Interviewer: A proline, the first of two in a row, marks a loop on our target, the DUF4826 domain-containing protein from Pseudoalteromonas luteoviolacea.

The target reads: MSNSQQQKSLQSWQREQLHVAQRYLAEKGIITNKVIEKECRILPPALAIWRLEDQKGKGYWAVSGQVPTDAVEVKVANTARDVLRHLSFQWQLKADGIMSSGIKDKTQVDFANLLVNKAHDIYAIYDNDKLWANVAS

The starting nanobody reads: QVQLQESGGGLVQAGGSLRLSCVASGRSIYGDSMVWFRQAPGKERKFVAAIALTTTSYAESVKGRFTISRDNAKNTVHLQMNSLKPEDTAVYYCHSLSFETLKEYWGKGTQVTVSS

Where does it sit?

Designer: Against that loop, the target's P44 and P45, and the neighbouring strand and helices. All structures and outcomes here are computed, not measured. Nanobody numbering is sequential.

Interviewer: Does F to I at position 99, in CDR3, enhance binding?

Designer: No, it reduces predicted binding. The ring touches the target's R41, I42, L43, L131 and W132. Isoleucine keeps L43 and W132 and gains a backbone hydrogen bond to R41, but the pose shifts and the binder's Y30 loses its hydrogen bond to the target's N128. The losses apparently outweigh the gains.

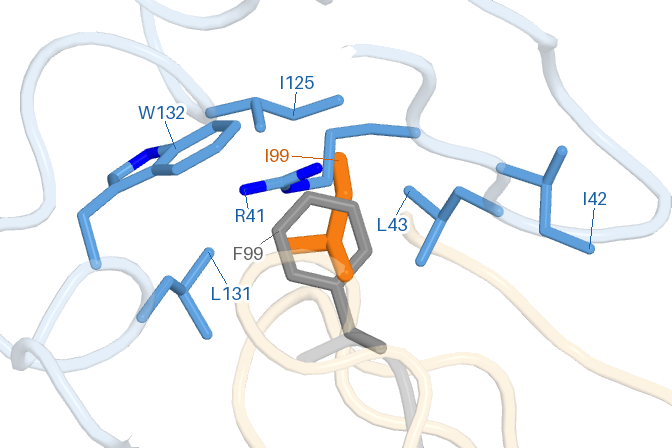
F to I at position 99 near target L43 and W132, with the old side chain gray, the new orange and target residues blue. In every panel, a dashed line is a polar contact in that particular model; the text counts only contacts that most of the models share.

Interviewer: Say what Y to F at position 30, in CDR1, does to the interaction.

Designer: Nothing notable; the modelled interaction holds. Without the hydroxyl, the bond to the target's N128 goes, as does contact with K130, but the ring still meets N128 and L131 in a shifted pose. That bond seems dispensable. The starting design remains the incumbent.

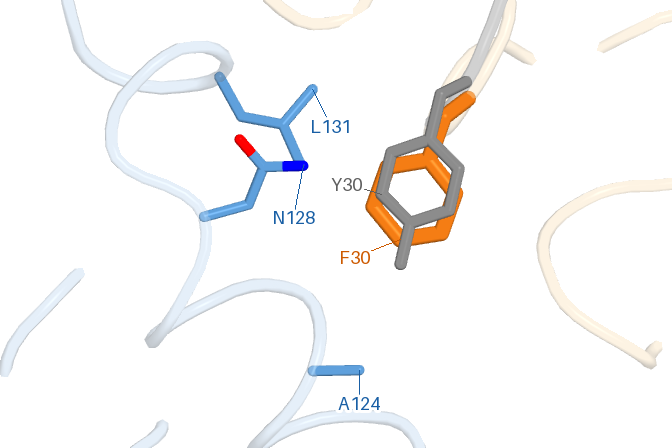
Y to F at position 30 near target A124, N128 and L131, with the old binder overlaid on the new pose.

Interviewer: Categorise F to L at position 99.

Designer: Affinity-reducing, by prediction. Phenylalanine spans the target's strand and helix, whereas this mutant has no reliable pose, so contacts cannot explain the result.

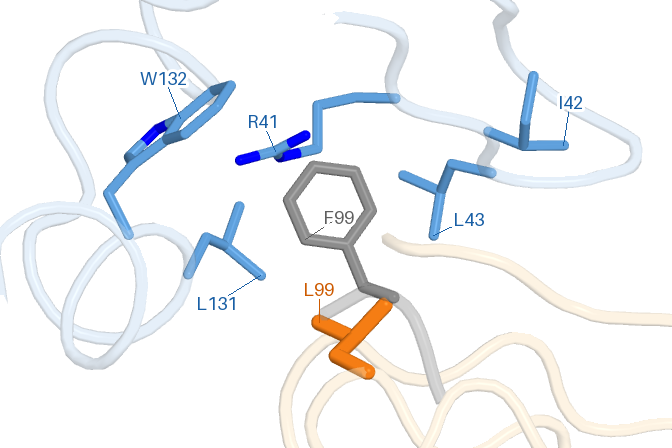
F to L at position 99, overlaid on the earlier pose near target L43, L131 and W132.

Interviewer: Tell me if E to A at position 100, in CDR3, compromises binding.

Designer: It doesn't; predicted binding strengthens greatly, making this the incumbent. Both residues touch the target's N134, and the binder's F99 merely trades I42 for V135. Contacts explain little, though shedding a charge beside a hydrophobic patch may help.

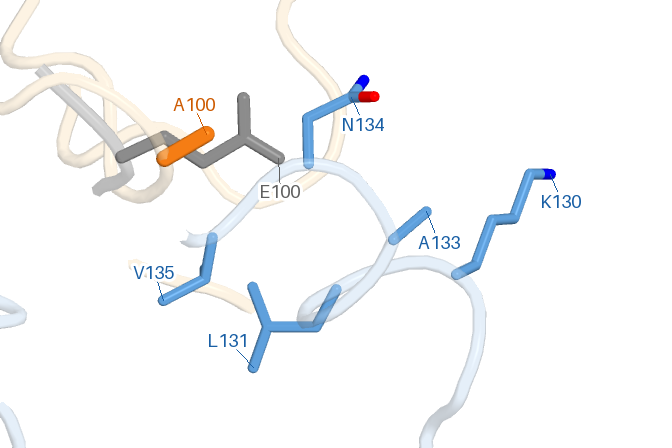
E to A at position 100 near target L131, N134 and V135.

Interviewer: Does G to M at position 31, in CDR1, enhance binding?

Designer: No, predicted binding falls sharply. Glycine only grazes the target's L43 and L131. Methionine rests against I125 and L131, but the binder's Y30 loses its hydrogen bond. Since that bond seems dispensable, I suspect crowding or lost backbone freedom.

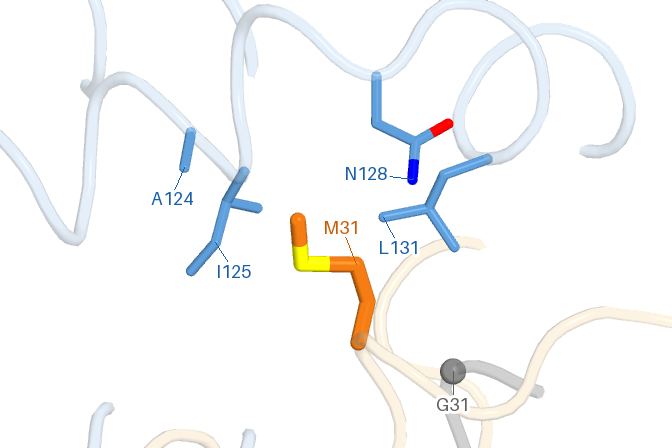
G to M at position 31 near target I125, N128 and L131.

Interviewer: Say what A to Q at position 100 does.

Designer: The predicted interaction holds steady. Glutamine exchanges contact with the target's N134 for a hydrogen bond to the L131 backbone. It resembles glutamate without the charge, which supports charge as the earlier problem. Alanine stays.

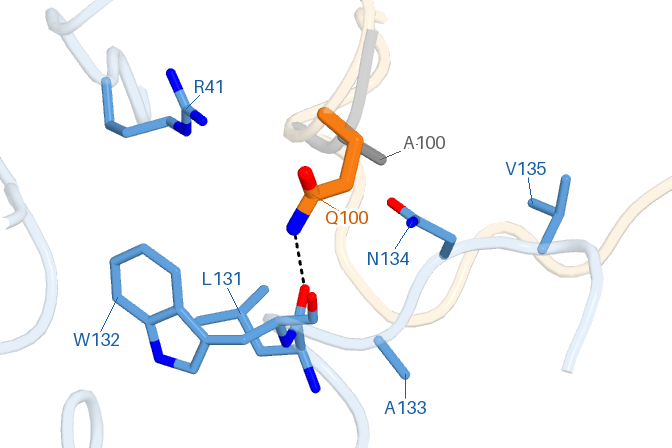
A to Q at position 100 near target L131 and N134.

Interviewer: Categorise S to R at position 57, in CDR2.

Designer: Strongly affinity-reducing in the model. Both residues lie against the target's P45, so the contacts offer no explanation. A long, charged side chain may be hard to accommodate there.

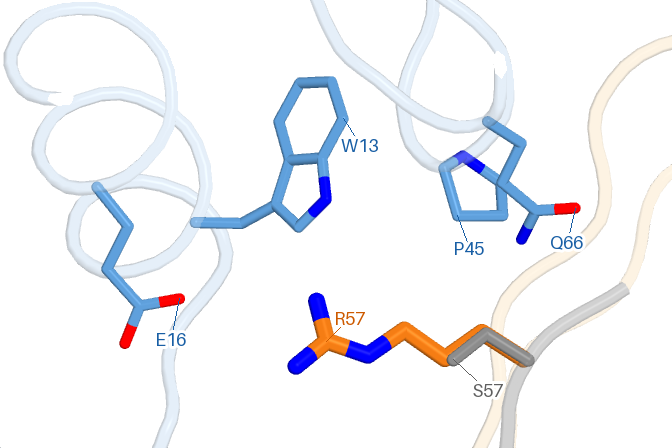
S to R at position 57 near target P45 and Q66.

Interviewer: Tell me if L to F at position 97, in CDR3, compromises binding.

Designer: No, predicted binding is intact. Either side chain meets the target's L10, I42 and P44, suggesting that leucine already supplies enough hydrophobic surface. The incumbent stands.

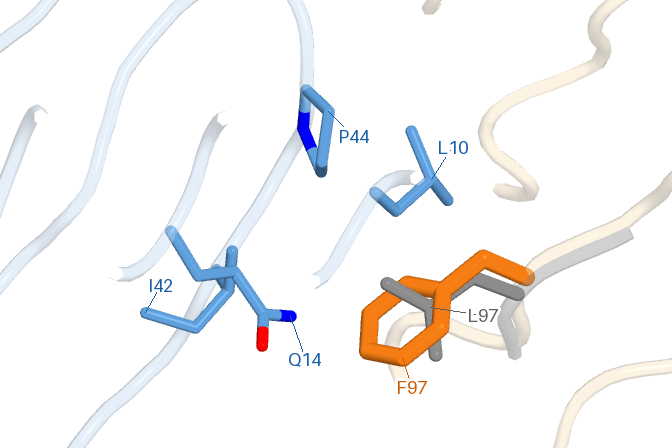
L to F at position 97 near target L10, I42 and P44.

Interviewer: Does A to T at position 52, in CDR2, enhance binding?

Designer: No, it greatly reduces predicted binding. Threonine touches the target's L43, as alanine does, but its neighbours rearrange. The binder's L53 leaves L43, while its T55 and S57 leave P45. S57 gains a hydrogen bond to the target's Q66, yet the branched side chain probably spoils a close fit.

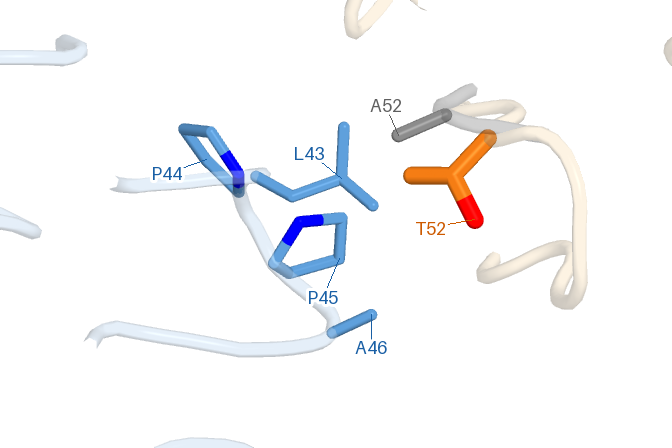
A to T at position 52 near target L43, P44 and P45.

Interviewer: Say what Y to A at position 30 does.

Designer: It loosens the modelled interaction. Tyrosine bonds to the target's N128 and leans on K130, while alanine makes no lasting contact. Given the phenylalanine mutant, the ring probably matters more than the hydroxyl.

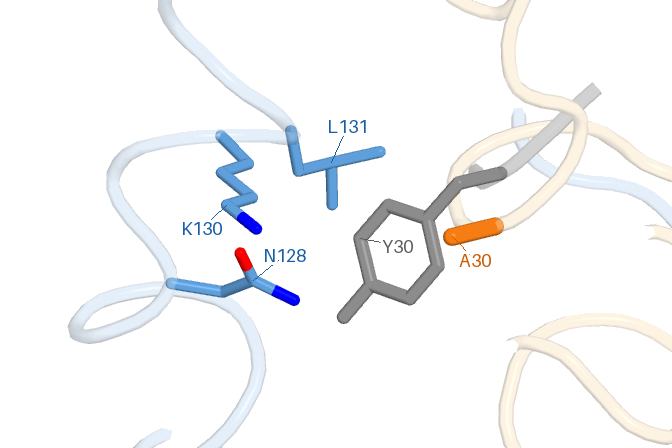
Y to A at position 30 near target N128, K130 and L131.

Interviewer: Categorise Y to F at position 30, now with A100 in the binder.

Designer: Affinity-enhancing, by prediction, and the new incumbent. The pose shifts, and the ring leaves the target's polar N128 and K130 for A124 and I125, a plausibly better match for phenylalanine. The binder's S33 gains target L43 and its L53 gains D121, while its A100 leaves N134. The same substitution is neutral alongside E100, so context appears to matter.

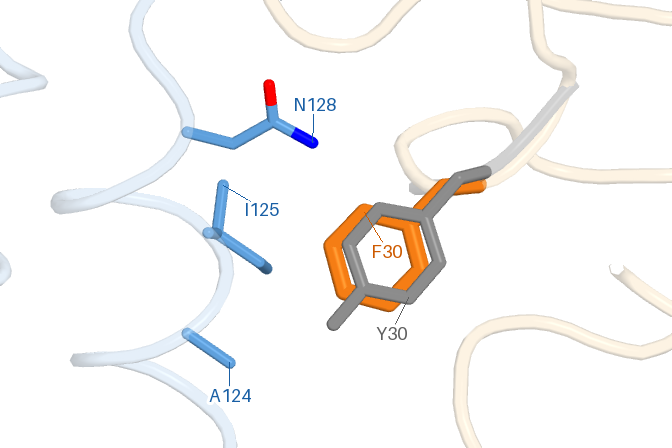
Y to F at position 30 near target A124, I125 and N128, with the old binder overlaid on the new pose.

Interviewer: Tell me if A to Y at position 52 compromises binding.

Designer: Yes, severely, the model predicts. Alanine sits against the target's L43, but tyrosine yields no dependable pose. Together with threonine, that suggests very little room.

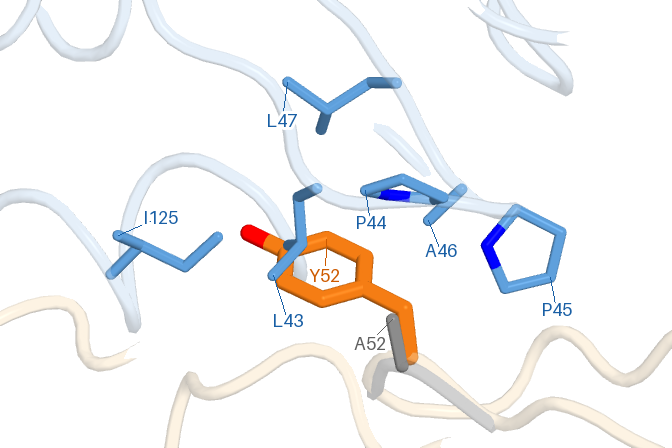
A to Y at position 52, overlaid on the earlier pose near target L43, P44 and P45.

Interviewer: Does F to I at position 99 enhance binding in this incumbent?

Designer: Yes, it enhances predicted binding, and it is carried forward. Here phenylalanine touches the target's R41, I42, L43, L47, I49, I125 and W132. Isoleucine keeps the backbone bond to R41 and packs only against L43 and I125, so the contacts alone don't explain the gain. The same substitution hurts the starting design; perhaps the shifted pose suits a more compact side chain.

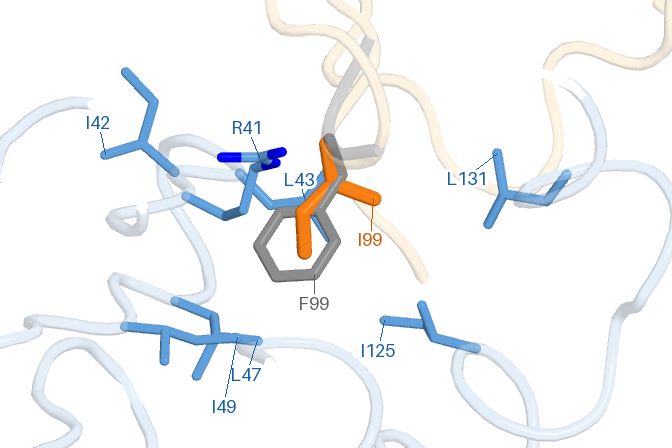
F to I at position 99 near target R41, L43 and I125.

Interviewer: Say what A to Q at position 100 does in this setting.

Designer: It loosens the predicted interaction. Alanine now nestles against the target's L131 and W132, with its backbone bonded to R41. Glutamine keeps the bond and W132, but cedes L131 to the binder's I99. Though tolerated earlier, a longer polar side chain seems ill suited to this hydrophobic spot. Alanine stays.

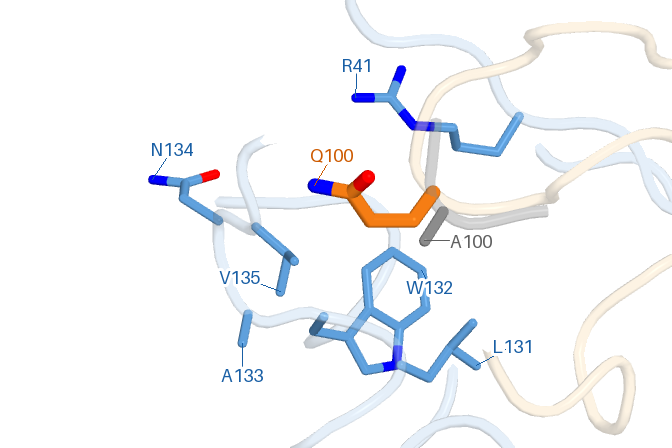
A to Q at position 100 near target R41, L131 and W132.

Interviewer: Categorise I to K at position 99.

Designer: Heavily affinity-reducing, as computed. Isoleucine lies against the target's L43 and I125, and the lysine mutant finds no trustworthy pose. Burying a charge there is probably costly.

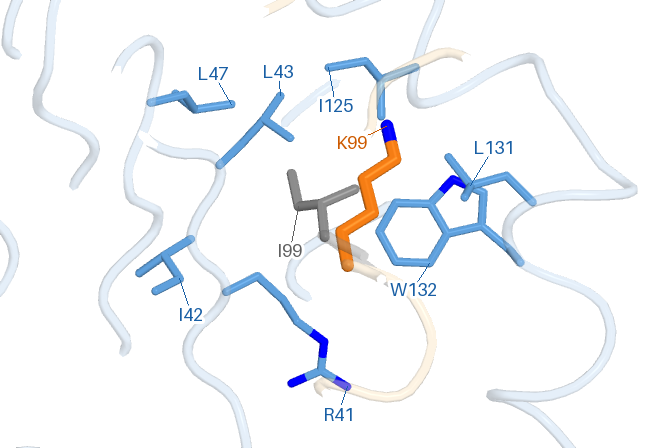
I to K at position 99, overlaid on the earlier pose near target R41, L43 and I125.

Interviewer: Which design comes out best overall?

Designer: The one with E to A at position 100, Y to F at position 30 and F to I at position 99. It is predicted to bind far better than the start, with a confidently modelled interface.

Its sequence is: QVQLQESGGGLVQAGGSLRLSCVASGRSIFGDSMVWFRQAPGKERKFVAAIALTTTSYAESVKGRFTISRDNAKNTVHLQMNSLKPEDTAVYYCHSLSIATLKEYWGKGTQVTVSS

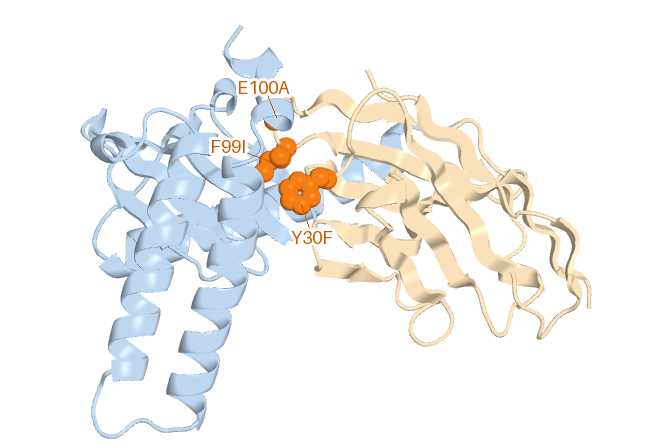
The final complex, target pale blue and binder pale orange, with side chains that differ from the start as orange spheres.

Interviewer: What does this target want from a binder?

Designer: The predictions favor hydrophobic packing around the target's L43 and I125. That means binder F30 against A124 and I125, L53 and I99 against L43 and I125, and A100 against L131 and W132, with backbone hydrogen bonds from positions 99 and 100 to R41. Isoleucine at 99 is favored only once F30 and A100 are present.

Around the target's prolines, the predictions favor keeping the binder's small S33, A52 and S57, with leucine or phenylalanine at 97. They disfavor methionine in place of G31, added bulk at 52, arginine at 57, losing the ring at 30, and charge at 99 or 100.